Scientist: The target is the fumarate and nitrate reduction regulatory protein from Gammaproteobacteria: MIISLSGRSLFRKARPLFKAGDELKSLYAIRSGTIKSYTITEQGDEQITGFHLAGDLVGFDAIGSGHHPSFAQALETSMVCEIPFETLDDLSGKMPNLRQQMMRLMSGEIKGDQDMILLLSKKNAEERLAAFIYNLSRRFAQRGFSPREFRLTMTRGDIGNLSGA

The starting design is a 75-residue minibinder: QHIDDFDISSREGYEELVKWLKEKAREFAKDFLGDDIDEDDLEFVVAMYKNDKGKIEFVVLVMAKDGRQYVRIFD

Here is the predicted structure of the unmutated complex.
């Protein structure tokens, strides 16, 4: 488990955690709620890159360049721990278990991106929707929630963006 | 009634199952979306999915006009 630093903040629906171009200052640990991440295409359209749930850490894609290449915003009222990156970086150098957990989280993000590439490139709209819902189902089950019935916080537009419907 | 009671090898049997799934998902709409939704004015998307164990499951997405949504998965 990543160490949760004090400083929990409430993010109401639509409030950004960060915007593309922002300097990397913090990573964000989700305690509850749902966060959407996305990029903007050359045509000005949103392309969703992920949905993030409790236990996820958001903002890894900024570490290489020092600035966020993507947007992140709350889809519902969310409790988020803002973790200064300098502090997390320093602690991970001193704490092997924390370092290993961060690597596992980064690896999970890579796997999620690979799944998204397959979904967007190889699946039709019905298959995309089903695959997306089953991914959420498994993630809810891992967190002790029902895998068979649950509310969606994504907008109809977000679901359409992802599924192509 | 149960999913296995339907003959999904035929178009007619599949259409009956889809109708049944929508009604089953409608039964819980107020529990998940709130008592102020209109159960008769819901939209549905039904998708058939073969899970990792090879079992057929059905995903039903229920959508209210105001954008509230919930999912039910049937096996």
């Amino acid at each position: 488990m990543i160490i949760s630093l004090s400083g929990r903040s409430l993010f109401r629906k639509a409030r950004p955690l960060f915007k593309a171009g922002d300097e990397l200052k913090s990573l964000y640990a989700i305690r509850s709620g749902t966060i959407k991440s996305y990029t903007i295409t050359e045509q000005g359209d949103e392309q969703i890159t992920g949905f993030h749930l409790a236990g996820d850490l958001v903002g890894f894609d900024a570490i290489g360049s020092g600035h966020h290449p993507s947007f992140a915003q709350a889809l519902e009222t969310s409790m988020v721990c803002e973790i200064p990156f300098e502090t997390l970086d320093d602690l991970s150098g001193k704490m092997p278990n924390l370092r290993q957990q961060m690597m596992r989280l980064m690896s999970g993000e890579i796997k999620g991106d690979q799944d998204m590439i397959l979904l967007l490139s190889k699946k039709n709209a019905e298959e995309r929707l089903a695959a997306f819902i089953y991914n959420l189902s498994r993630r809810f089950a891992q967190r002790g929630f029902s895998p068979r019935e649950f509310r969606l916080t994504m907008t109809r537009g977000d679901i359409g963006n992802l599924s192509g419907a | 009634q149960h999913i296995d009671d339907f003959d999904i090898s035929s178009r007619e049997g599949y259409e009956e199952l889809v109708k049944w799934l929508k009604e089953k998902a409608r039964e819980f709409a107020k529990d998940f979306l709130g008592d102020d939704i209109d159960e008769d004015d819901l939209e549905f998307v039904v998708a058939m999915y073969k899970n990792d164990k090879g079992k057929i499951e059905f995903v039903v997405l229920v959508m209210a006009k105001d954008g509230r949504q919930y999912v039910r998965i049937f096996d």

How does it sit on the target?

Colleague: The modelling finds no reliable placement for it. Every structure and every shift in binding we discuss comes from computation, not from measurement.

Scientist: Each mutant is made from the baseline, the best design so far, and compared with it. What does changing the binder's valine 59 to isoleucine do?

Colleague: Predicted binding is stronger, and this becomes the baseline. The binder now has a defined pose, with Ile59 on its second strand resting against Ala130 and Ile133 of a target helix. The extra carbon probably helps it reach this nonpolar patch.

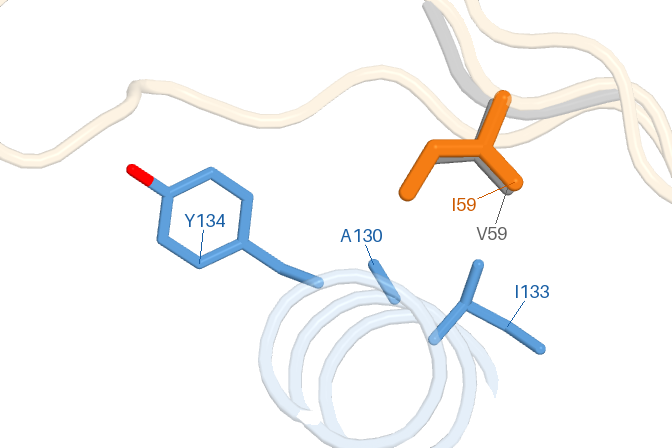
Valine 59 to isoleucine, with the old side chain gray, the new one orange, and target Ala130, Ile133 and Tyr134 blue. Dashes in these pictures mark polar contacts in a single prediction; the description keeps to bonds found in a majority of the models.

Scientist: What about valine 71 to lysine, on the third strand?

Colleague: Predicted binding is far weaker, so valine stays. Val71 nestles among the target's Ile133, Phe150 and Leu152, and its backbone hydrogen bonds to that of Phe150. With lysine there is no dependable pose, presumably because burying a charge among hydrophobic side chains is costly.

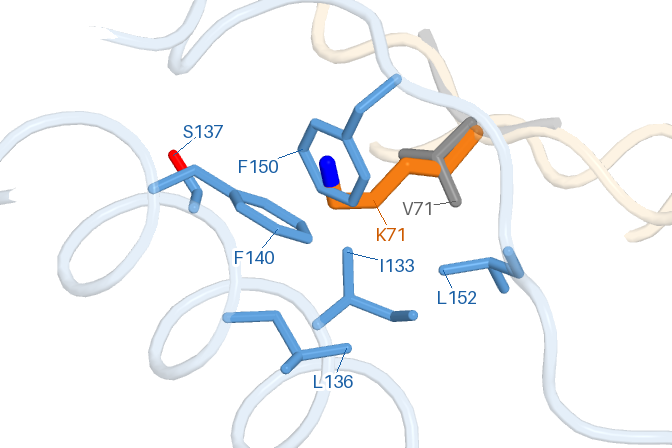
Valine 71 to lysine, overlaid on the earlier pose, near target Ile133, Phe150 and Leu152.

Scientist: And valine 71 to leucine?

Colleague: That reduces predicted binding, and the baseline stands. The binder sits differently, with Leu71 meeting the target's Leu129 and Ala130 instead of valine's partners. Being hydrophobic is apparently not enough here; the site seems to suit valine's smaller, strand-favoring shape.

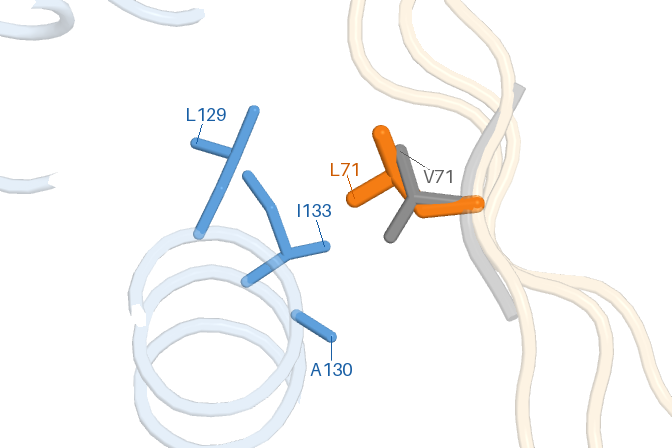
Valine 71 to leucine, with the old binder overlaid on the new pose, near target Leu129, Ala130 and Ile133.

Scientist: How does glutamate 43 to proline fare, on the first strand?

Colleague: Predicted binding is sharply reduced, so it is dropped. Glu43 forms a salt bridge with the target's Arg156, whereas the mutant cannot be placed with confidence. Beyond removing the charge, proline restricts the backbone and lacks an amide hydrogen, so it may distort the strand.

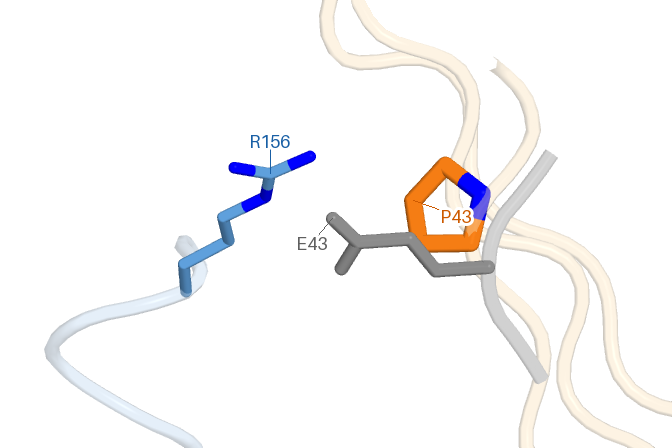
Glutamate 43 to proline, beside target Arg156.

Scientist: What happens with glutamine 69 to tryptophan?

Colleague: Predicted binding is much weaker, and glutamine remains. On the third strand, Gln69 pairs backbone to backbone with the target's Leu152 and also hydrogen bonds to the backbone of Met154. The tryptophan mutant has no settled pose. Its bulky rings probably cannot reproduce glutamine's fit or its side-chain bond.

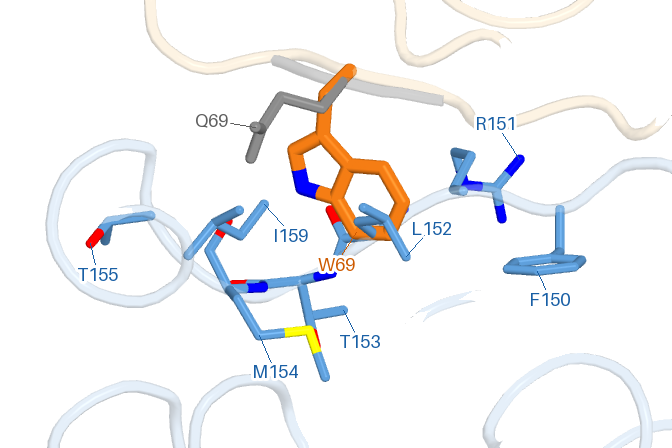
Glutamine 69 to tryptophan, overlaid on the earlier pose, near target Leu152 and Met154.

Scientist: Take two first-strand replacements together: alanine 47 to leucine and asparagine 51 to serine.

Colleague: Predicted binding is essentially unchanged, so the pair is not adopted. Ala47 touches the target's Glu126, and leucine extends to Leu129 and Ala130 too, while the binder's Val45 loses its packing against Leu129. Ser51 only grazes the target's Tyr134, which Asn51 lay against, though the binder's Glu57 now meets that ring. Gains and losses may cancel.

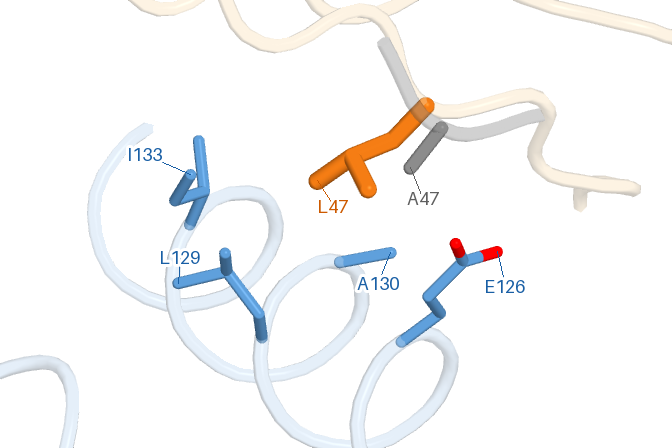
Alanine 47 to leucine, with target Glu126, Leu129, Ala130 and Ile133.

Scientist: On the same strand, what about glutamate 43 to lysine with tyrosine 49 to valine?

Colleague: Predicted binding is about the same, and neither is kept. Lys43 gives up the salt bridge to the target's Arg156. Val49 retains tyrosine's contacts with target Ala130 and Tyr134 but not Ala131. The binder's Glu57, Ile59 and Ile73 pick up contacts with Tyr134, while its Val45 and Tyr70 lose packing. The salt bridge looks dispensable in this combination, which suggests that proline's trouble lies in the backbone.

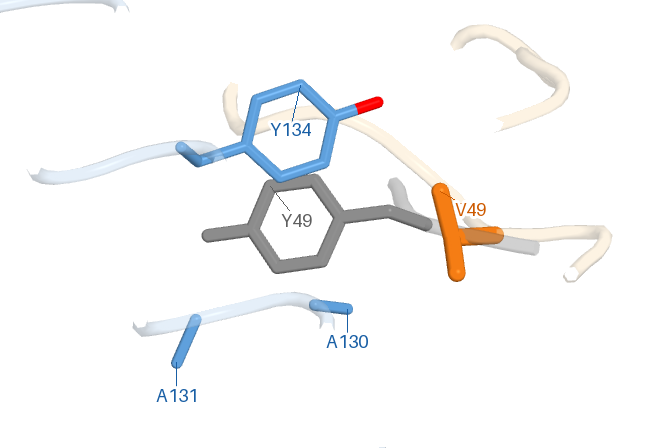
Tyrosine 49 to valine, with target Ala130, Ala131 and Tyr134.

Scientist: And aspartate 75 to glutamate, in the binder's terminal loop?

Colleague: It leaves predicted binding about level, so aspartate stays. Both residues form a salt bridge with the target's Arg148, and the extra length seems to matter little.

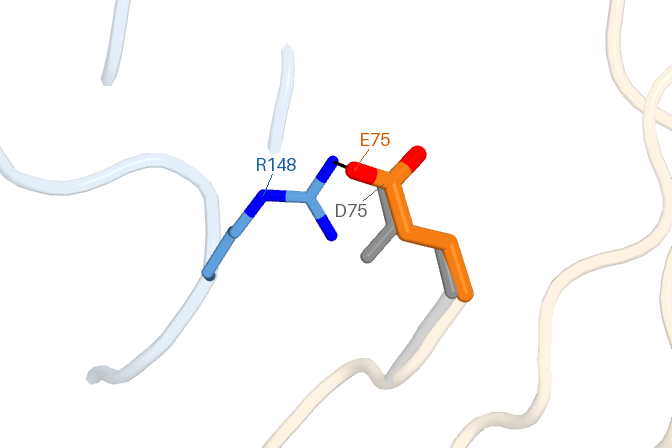
Aspartate 75 to glutamate, beside target Arg148.

Scientist: What does alanine 47 to leucine do alone?

Colleague: Predicted binding is improved, and Leu47 joins Ile59 in the baseline. Leucine again adds the target's Leu129 and Ala130 to alanine's contact with Glu126, at the expense of packing by the binder's Val45. Covering more of the helix probably helps, and the comparison suggests that serine at 51 offsets this benefit in the double mutant.

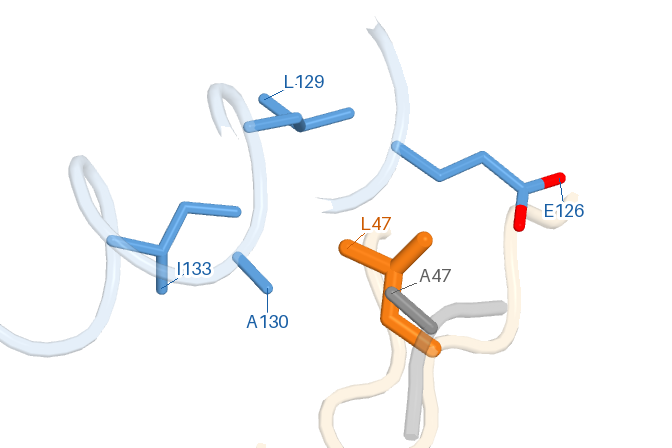
Alanine 47 to leucine, near target Glu126, Leu129, Ala130 and Ile133.

Scientist: How about tyrosine 49 to tryptophan with isoleucine 73 to glutamate?

Colleague: This mutant has weaker predicted binding and is set aside. In the baseline, Tyr49 lies on the target's Ala130, Ala131 and Tyr134, and Ile73, on the third strand, shares a backbone hydrogen bond with target Arg148. The mutant docks differently, with Trp49 against target Asn97 and Gln101, and Glu73 touching Met95 and hydrogen bonding to Asn97. Either replacement, or both, could cause the move.

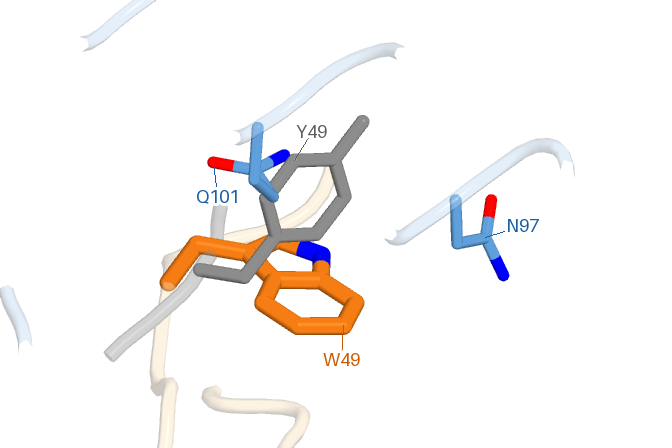
Tyrosine 49 to tryptophan, with the old binder overlaid on the new pose, near target Asn97 and Gln101.

Scientist: What comes of leucine 47 to isoleucine?

Colleague: Predicted binding is reduced, so leucine is retained. Ile47 holds the target's Leu129 but lets go of Glu126 and Ala130, and the binder's Asn51 comes off target Tyr134. New contacts, including a salt bridge from binder Arg72 to target Glu149, do not compensate. Branching nearer the backbone probably keeps isoleucine from spreading across the helix as leucine does.

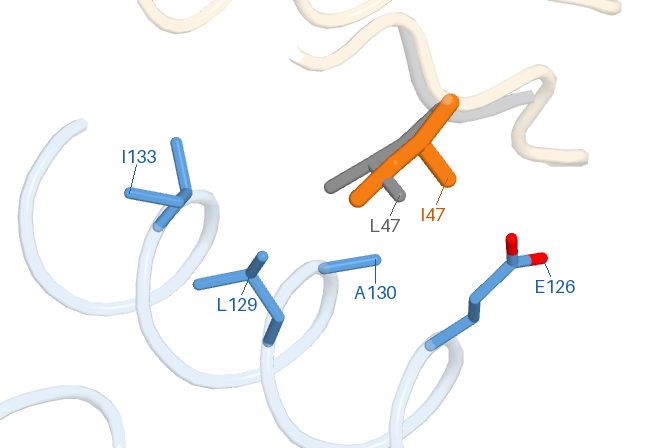
Leucine 47 to isoleucine, with target Glu126, Leu129, Ala130 and Ile133.

Scientist: And tyrosine 70 to glutamine with arginine 72 to lysine, on the third strand?

Colleague: Predicted binding is far weaker, and the baseline holds. No trustworthy pose emerges, although Tyr70 only brushes the target's Phe150, Arg151 and Leu152, and Arg72 hardly reaches its Arg148 and Glu149. Such light contacts do not explain so large a loss, and neither replacement can be singled out.

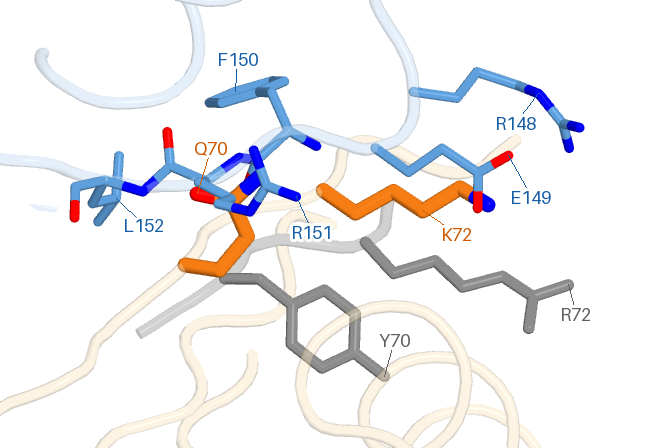
Tyrosine 70 to glutamine and arginine 72 to lysine, overlaid on the earlier pose, along target Arg148 through Leu152.

Scientist: What about valine 45 to glutamine, on the first strand?

Colleague: Predicted binding is much stronger, making this the new baseline. Val45 only skims the target's Leu129, and Gln45 lightly touches both Leu129 and Arg156. Meanwhile the binder's Gln69 gains packing against target Leu152 and Arg156. The longer, polar side chain may help this region settle, but its own contacts hardly account for the size of the gain.

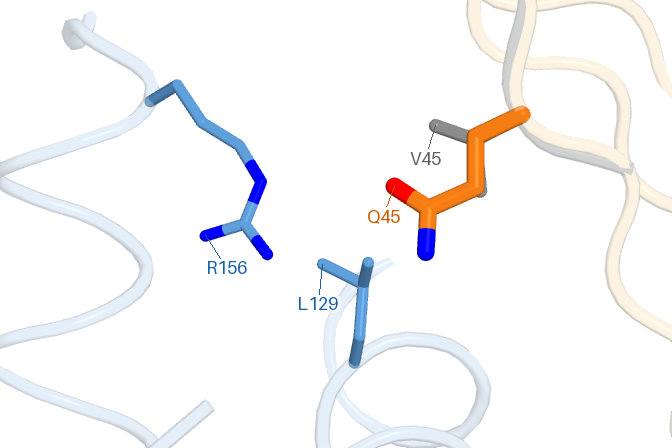
Valine 45 to glutamine, with target Leu129 and Arg156.

Scientist: How do phenylalanine 32 to leucine and glutamine 69 to phenylalanine fare together?

Colleague: They reduce predicted binding, so neither carries forward. Phe32, on the binder's first helix, leans on target Glu149, whereas Leu32 makes no lasting contact. Phe69 keeps the backbone bond to target Leu152 and packs from there to Thr155, Arg156 and Ile159, but loses the hydrogen bond to Met154. The salt bridge from binder Asp75 to target Arg148 also goes. Added packing, here and elsewhere, seems not to repay these losses, though the two replacements' effects cannot be separated.

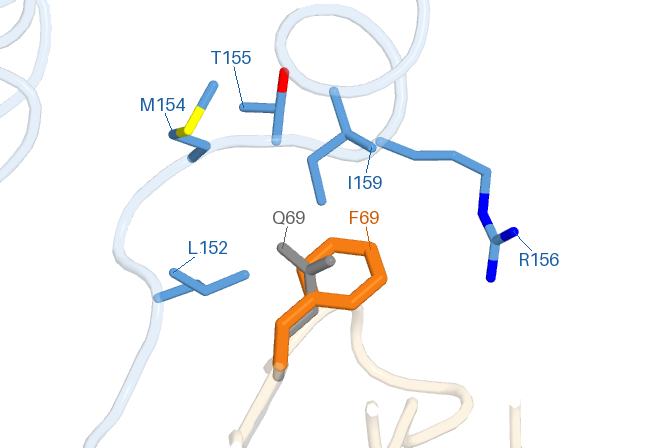
Glutamine 69 to phenylalanine, with target Leu152, Met154, Thr155, Arg156 and Ile159.

Scientist: What about asparagine 51 to isoleucine with glutamate 57 to leucine?

Colleague: Predicted binding is improved, and both enter the baseline. Ile51 rests on the target's Tyr134 as asparagine did, and Leu57, on the second strand, presses against the same residue, which glutamate scarcely touched. Nonpolar neighbors plausibly suit the aromatic ring better, although the credit belongs to the pair.

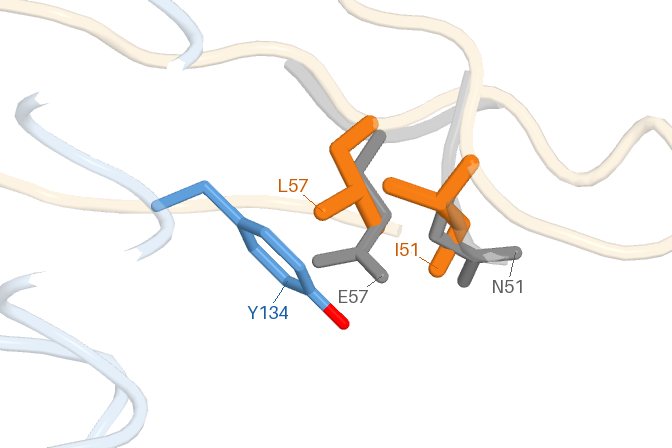
Asparagine 51 to isoleucine and glutamate 57 to leucine, beside target Tyr134.

Scientist: And methionine 48 to glutamate, on the first strand?

Colleague: Predicted binding is practically unchanged, so methionine stays. Met48 has no consistent target contact, and Glu48 just grazes target Ala130. The binder's Phe32 shifts from target Arg151 to Phe150, and its Tyr70 also leaves Arg151. Side chains alternate along a strand, so with 47 and 49 facing the target, 48 probably points away.

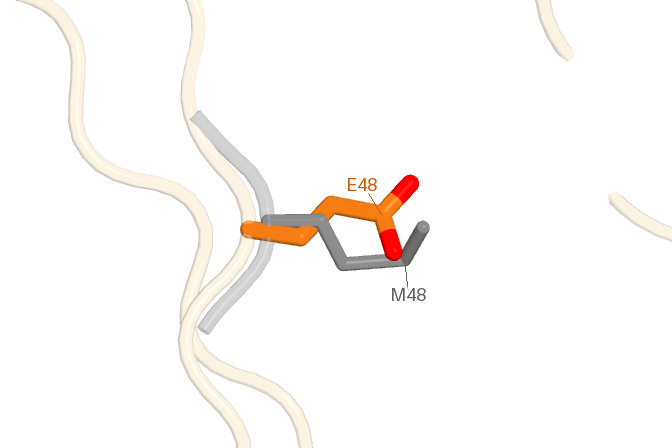
Methionine 48 to glutamate, with no target residue near enough to draw.

Scientist: Which design comes out best overall?

Colleague: The one carrying Gln45, Leu47, Ile51, Leu57 and Ile59. Its predicted binding is far stronger than the starting design's, and its interface is modelled with confidence. Its sequence is: QHIDDFDISSREGYEELVKWLKEKAREFAKDFLGDDIDEDDLEFQVLMYKIDKGKILFIVLVMAKDGRQYVRIFD

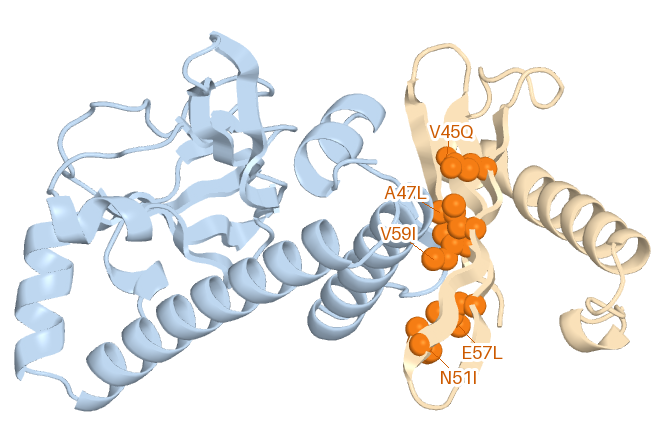
The final complex, with the target pale blue, the binder pale orange, and side chains that differ from the start as orange spheres.

Scientist: So what does this target want from a binder?

Colleague: The predictions favor a sheet that covers the target helix from Glu126 to Tyr134 with well-fitted, mostly nonpolar side chains. On the binder, that means leucine at 47, isoleucine at 59 and compact valine at 71, with Tyr49, Ile51 and Leu57 gathered around the target's Tyr134.

They also favor backbone pairing of binder positions 69, 71 and 73 with the target's Leu152, Phe150 and Arg148. Glutamine suits 69, where it bonds to the backbone of target Met154, and also 45, near target Arg156. The binder's Phe32 adds packing, and either acidic residue at 75 pairs with target Arg148.

The replacements to avoid are lysine or leucine at 71, proline at 43, tryptophan at 69 and isoleucine at 47. The paired changes at 49 and 73, at 32 and 69, and at 70 and 72 also weaken predicted binding, so even residues that touch the target only lightly deserve care.